Client: A phenylalanine in a loop of the target, a YkgJ family cysteine cluster protein from a Spirochaetota bacterium, lies against my helical minibinder.

The target: MIYHNGLNFECQKCGNCCSGIPGYVYLTIDEIKNIARYLGIKPDDFIKKYTLKVIINGEPRLSLIETQNFDCIFYSKNKGCEIYPVRPYQCRSFPFWPANLENHEAWIKVSRLCPGVNRGRYYSAEEIREILLKQPDYNMNYFR

The starting binder: SLEEFEREVDRLIEENDEDKMFAYYKFLIERVMDLRERVLENDDDDDDEREIQILYALAKRLAAQIFWIRIQRNN

A model of the two together, with the target as the first chain:
């Protein structure tokens, strides 16, 4: 494991993970409720306005919408992430994702995209393992 | 037709021209947003929701290929 001796990371708020990089940002129902509360709107209105249903490995999930420039719908260059204090777990756990931690080359690629990688706070191997284990189950079958 | 959209995406990825793929990506995203607006303003329509899902997935295929080109260009 490339994180056996721990890794360093600190978000520089550069916006590179929210802009110009295609991908899905999955949401749990609890995250939707929390973000909707932060925005002062109903969870159903949040779902309608800011999410799309996507099918991943045959299972439905809700993902945040990206705009025409691969930007997250909540990202703007002037303000950064509008929901930063309540951003989804996927965003809060970056860069500690299985794909980024697969091998040394994957970690180097992430460091080229994100200036906060290999800087700032030290995360021990145990802390990183906990972050990986806390990844939510995004299957919509748990949306009740 | 959804088959026509899929064939065009396949053709554009094979050609591998970033500018052409990005133009079609924007077109697909715009259509997805227009369909979403219709679903939000009117009765739910299962055909529209399925079309949204398929078109968005096609747009994401283009986005992934564009990103790969940009990664290769940056050494």

Consultant: That is the target's F70, and the site extends from it across neighbouring loops and strands to a helix. All structures and outcomes here are computed, not measured.

Client: What about A63I+F67V+N75D? The binder's A63 rests on target F70, F67 on target I21, P22 and L113, and N75 grazes target R112.

Consultant: The mutant underperforms in silico, with no reliable binding pose. Crowding at 63 or losing the ring at 67 could be responsible. The start remains the working design.

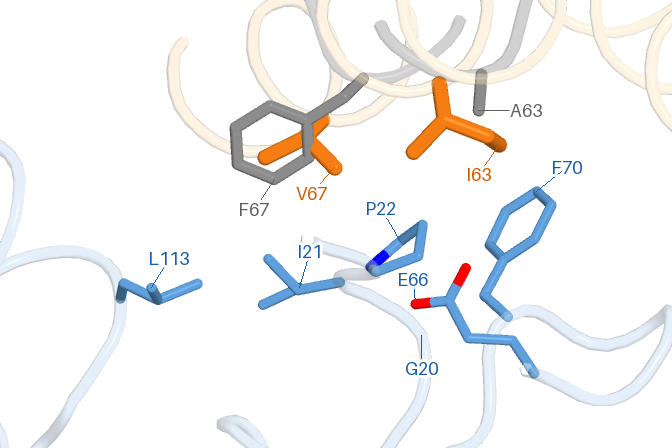
F67V and A63I near target I21, P22 and F70, with old side chains gray, new ones orange and target residues blue. In every panel, a dashed line is a polar contact in that particular model; only those that persist from model to model count as bonds in the text.

Client: And R36L+A57L+A63Y? R36 hydrogen-bonds to the target backbone at K48 and T51, A57 skims target Y24, and A63 meets target F70.

Consultant: Predicted affinity falls, and the placement is uncertain. Leucine's side chain cannot make those hydrogen bonds, and tyrosine may be too large at 63.

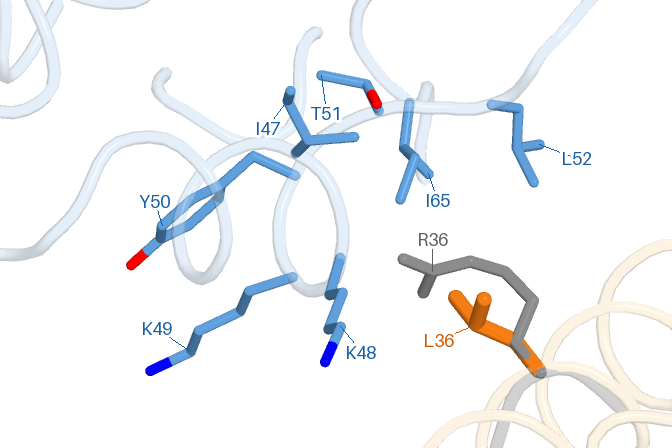
R36L, laid onto the earlier pose, near target K48, T51 and L52.

Client: I66L+R70F+I71F? I66 leans on target F70, while the binder's R70 and I71 just brush target F70 and L113, respectively.

Consultant: This is expected to reduce affinity. No dependable pose emerges, so whether the added rings get in the way is unclear.

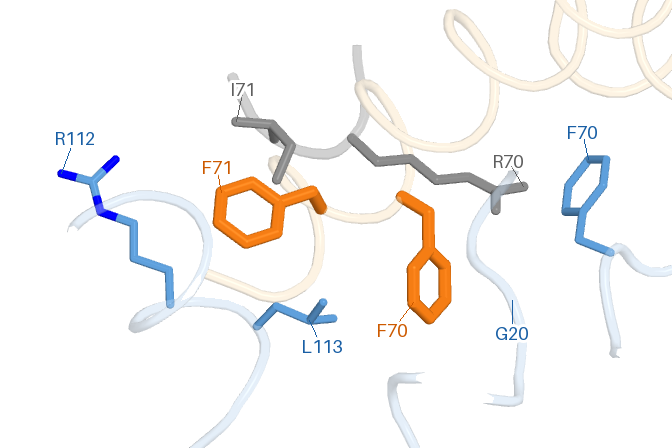
I71F and R70F near target F70, R112 and L113.

Client: E49D, where the glutamate has no lasting target contact?

Consultant: Predicted affinity is about unchanged, so E49 stays. Aspartate keeps the charge and finds no partner either. Binder F67 loses target L113, apparently at little cost.

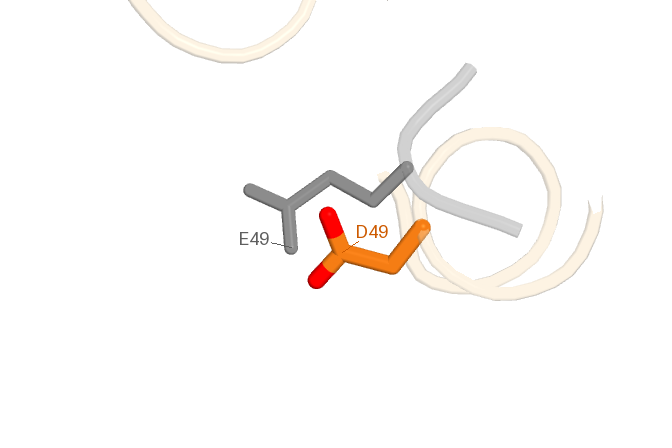
E49D, with no target residue close enough to draw.

Client: F22M+K26L+I52V? F22 sits against target F70, K26 grazes target Q68, and I52 grazes target L52.

Consultant: It performs about equally in silico and is set aside. M22 meets target N69, V52 packs against target L52, and E49 pairs with target K53. Binder Y25 and I29 lose their packing on target Q68, so gains and losses may cancel.

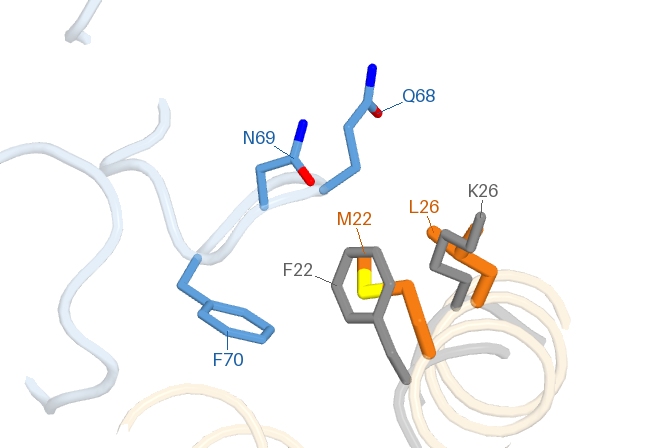
F22M and K26L near target Q68, N69 and F70.

Client: L40N+Q53I? L40 lies against target K48, and Q53 against target K53.

Consultant: This mutant is predicted to bind more tightly and becomes the working design. N40 adds a hydrogen bond to the target's K48 backbone, while I53 reaches both K53 and I55 on the target strand. An amide suits an available backbone group, and a branched hydrocarbon suits a nonpolar neighbour, so either could help.

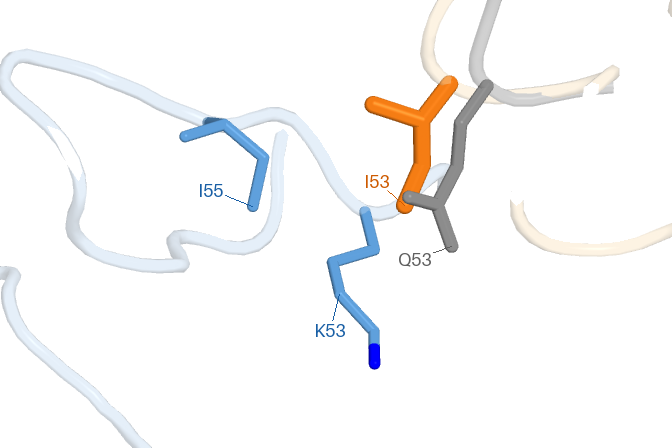
Q53I beside target K53 and I55.

Client: F22N+Y25N+I52W? F22 and Y25 contact target F70, Y25 also hydrogen-bonds to target E66 and the T67 backbone, and I52 skims target L52.

Consultant: Predicted affinity decreases sharply, and the pose is unresolved. Asparagines probably cannot replace the rings around the target's phenylalanine, though the bulky tryptophan may also interfere.

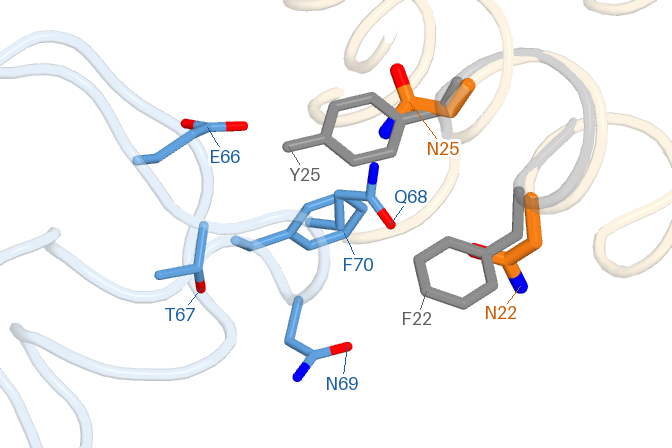
Y25N and F22N, laid onto the earlier pose, near target E66, Q68 and F70.

Client: E30S+R36K+F67Y? E30 hydrogen-bonds to target Q68, R36 to the target backbone at K48, K49 and T51, and F67 covers target I21, P22 and L113.

Consultant: It outperforms the working design in silico and replaces it. K36 still bonds to the target backbone at K48 and T51, Y67 keeps target I21 and P22, and S30 only grazes target Q68. The donor and the ring survive, but contacts thin out, so they don't explain the gain.

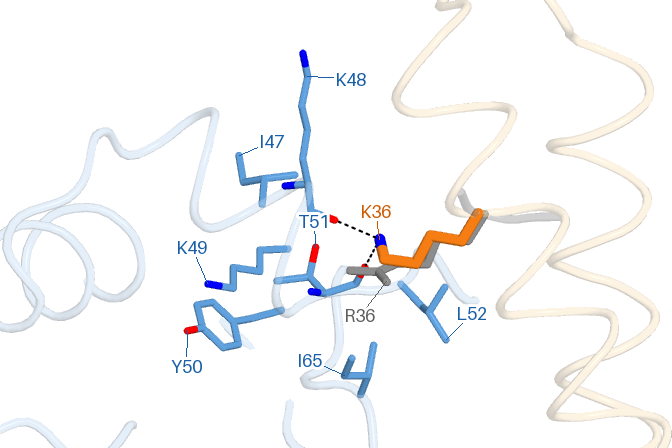
R36K near target K48, T51 and L52.

Client: D47E? That aspartate makes no stable contact with the target.

Consultant: Predicted affinity rises, and E47 is carried forward. It makes no stable contact either, so the interface offers no explanation. Glutamate favors helices more than aspartate does and might steady the binder's third helix.

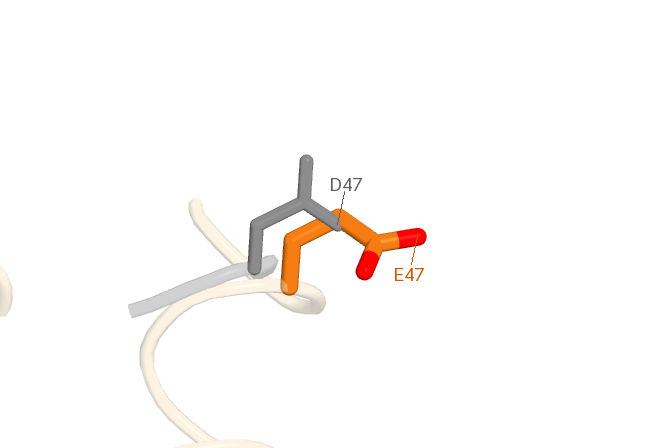
D47E, with no target residue within drawing range.

Client: I53D+Y56G? I53 lies on target K53 and I55, and Y56 spans target Y24, L52 and V54.

Consultant: The mutant is predicted to bind much more weakly, with no trustworthy pose. Glycine removes a broad packing surface and can loosen a helix, while aspartate brings charge beside the target's I55. Both probably hurt.

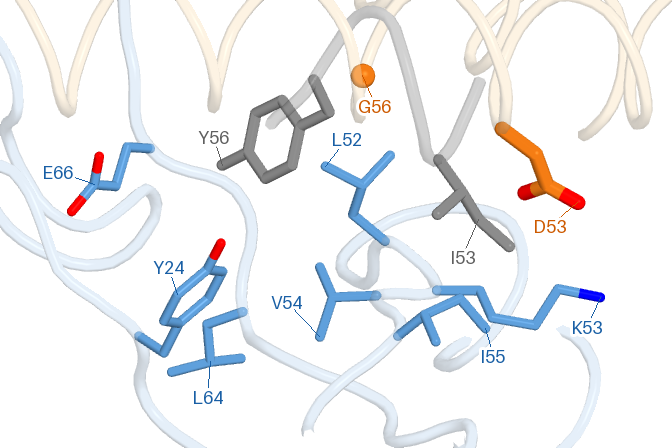
Y56G and I53D near target Y24, L52, K53, V54 and I55.

Client: K36G+I53N+Y67L? K36 bonds to the target backbone at K48 and T51, I53 meets target K53 and I55, and Y67 meets target I21 and P22.

Consultant: Predicted affinity falls steeply, and the binder cannot be placed with confidence. A donor, a nonpolar side chain and a ring go together, so none can be singled out.

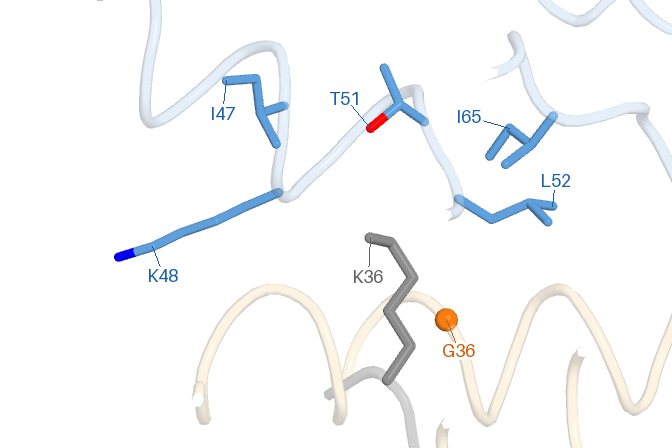
K36G near target K48, T51 and L52.

Client: A63S alone? The alanine now nestles against target P22 and F70.

Consultant: It is expected to reduce affinity. Serine keeps both neighbours, but its hydroxyl probably pays for being shielded from water between nonpolar rings. With the earlier isoleucine and tyrosine mutants, that suggests a small, nonpolar niche.

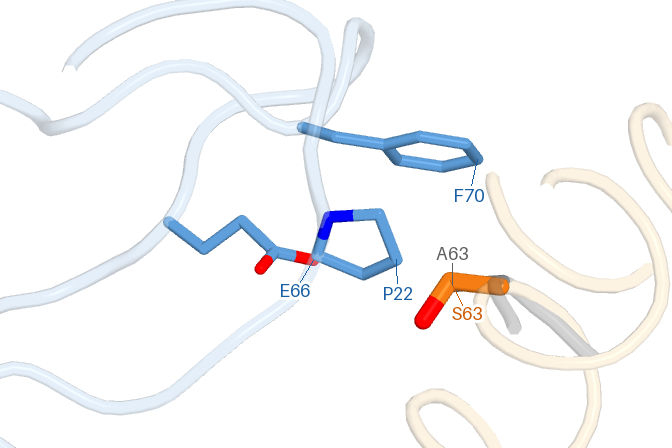
A63S near target P22, E66 and F70.

Client: M33K+N40S+I52R? M33 rests on target I65, N40 bonds to the target's K48 backbone, and I52 lightly touches target L52.

Consultant: This one underperforms badly in silico. R52 gains a hydrogen bond to the target's K53 backbone, but K33 and S40 lose steady contact. Charge likely suits the target's I65 poorly, and serine may be too short to reach.

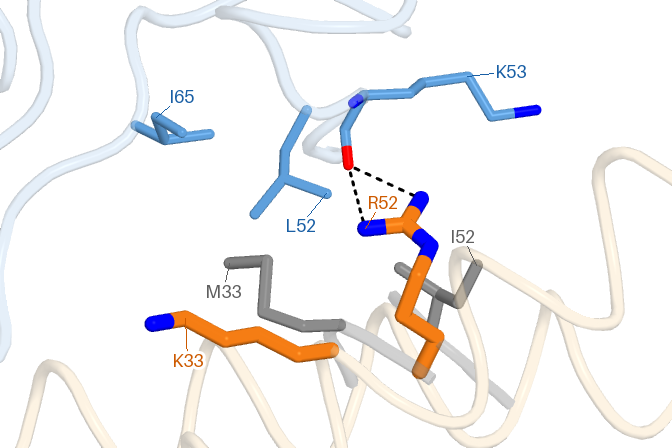
I52R and M33K near target L52, K53 and I65.

Client: I53V, where isoleucine contacts target K53 and I55?

Consultant: Predicted affinity holds about level, and I53 stays. Valine keeps target K53 but loses I55, so reaching that far seems dispensable. Nonpolar character may matter more than length.

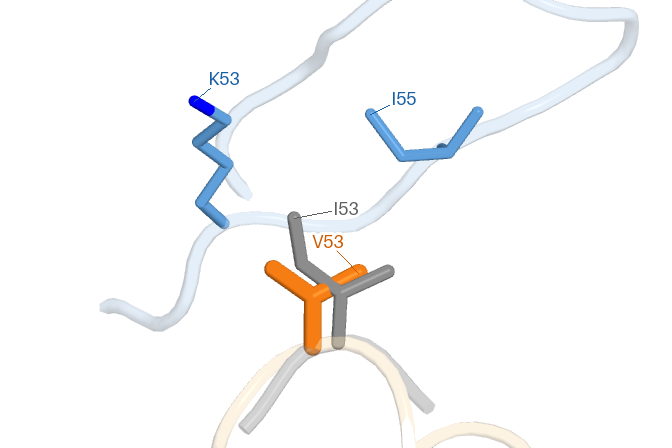
I53V beside target K53 and I55.

Client: M33L+Y67M? M33 packs against target I65, and Y67 against target I21 and P22.

Consultant: Predicted affinity decreases. L33 scarcely reaches target I65, and M67 has no steady partner. Binder Y56 and K60 gain contacts with target E66, but these apparently don't offset the lost packing.

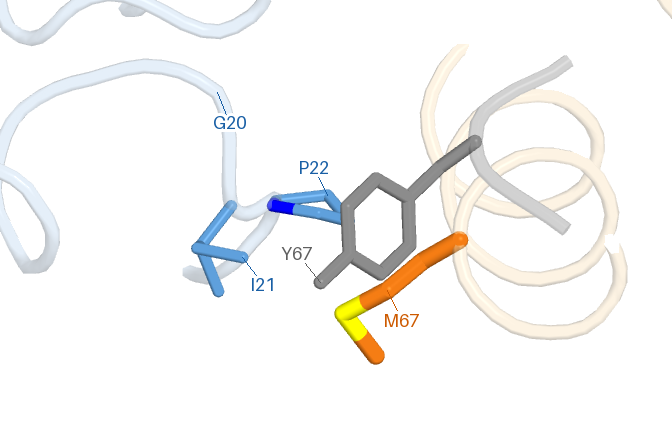
Y67M near target G20, I21 and P22.

Client: F22K+E49F+R70F? All make only glancing contact here: F22 with target Q68 and N69, E49 with target K53, and R70 with target F70.

Consultant: The mutant is predicted to bind far more weakly. None of the new side chains holds a target contact, though binder N75 bonds to target R112. Such small losses hardly explain the drop; altered charge or binder stability might.

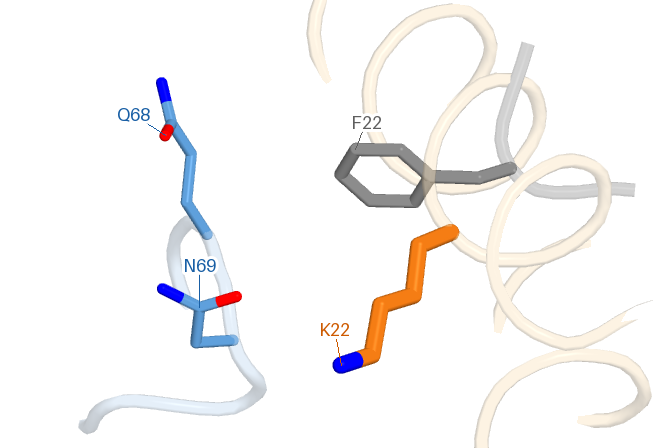
F22K near target Q68 and N69.

Client: I29L+V32T+I66V? I29 currently has no steady partner, V32 touches target L52, and I66 touches target F70.

Consultant: This is expected to enhance affinity, and it becomes the working design. L29 reaches target Q68, and binder Y25 bonds to that residue's backbone. T32 loses target L52, but M33 picks it up, and V66 keeps target F70. A closer fit around the target's Q68 may account for the gain, though no mutation is isolated.

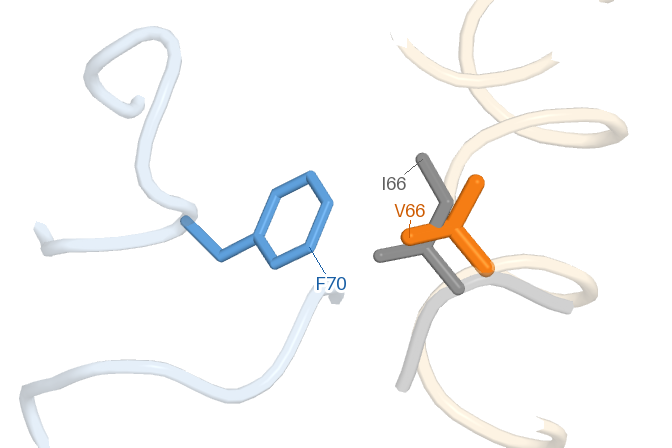
I66V beside target F70.

Client: Y67M by itself, where the ring lies on target I21 and P22?

Consultant: Predicted affinity falls, so Y67 stays. Methionine only brushes target G20 and F70, and binder Y25 loses its bond to the target's Q68 backbone. A flat ring probably fits against proline better than a flexible chain does, which agrees with the valine and leucine mutants.

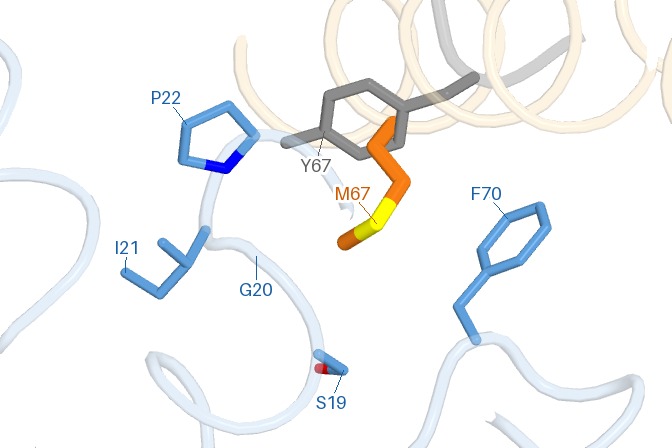
Y67M near target G20, I21, P22 and F70.

Client: Which design comes out best overall?

Consultant: The one carrying I29L+E30S+V32T+R36K+L40N+D47E+Q53I+I66V+F67Y. It far outperforms the start in silico, and its interface is modelled with confidence.

Its sequence: SLEEFEREVDRLIEENDEDKMFAYYKFLLSRTMDLKERVNENDDDDEDEREIIILYALAKRLAAQVYWIRIQRNN

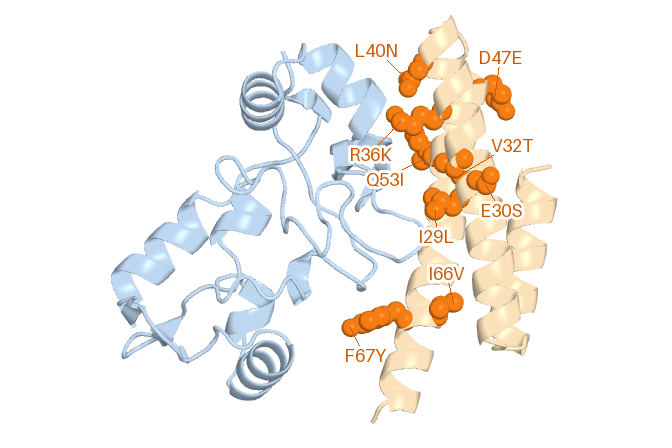
The whole final complex, with the target pale blue, the binder pale orange and side chains that differ from the start as orange spheres.

Client: So what does this target want from a binder?

Consultant: The predictions favor surrounding target F70 with the binder's F22, Y25, A63 and V66, and placing an aromatic ring at binder position 67 against target I21 and P22. Binder Y25 and L29 meet target Q68, while K60 pairs with target E66 and bonds to the target's G23 backbone.

Along the target's strands, they favor methionine at binder position 33, isoleucine or valine at 53, and tyrosine at 56. Lysine at 36 and asparagine at 40 hydrogen-bond to the target backbone around K48. Away from the interface, glutamate is favored over aspartate at 47.

They disfavor a hydroxyl at binder position 63 and methionine at 67. Less certainly, since these came in combinations, avoid bulk at 63, polar replacements at 22, 25, 33 and 53, and losing the donor at 36 or the ring at 56.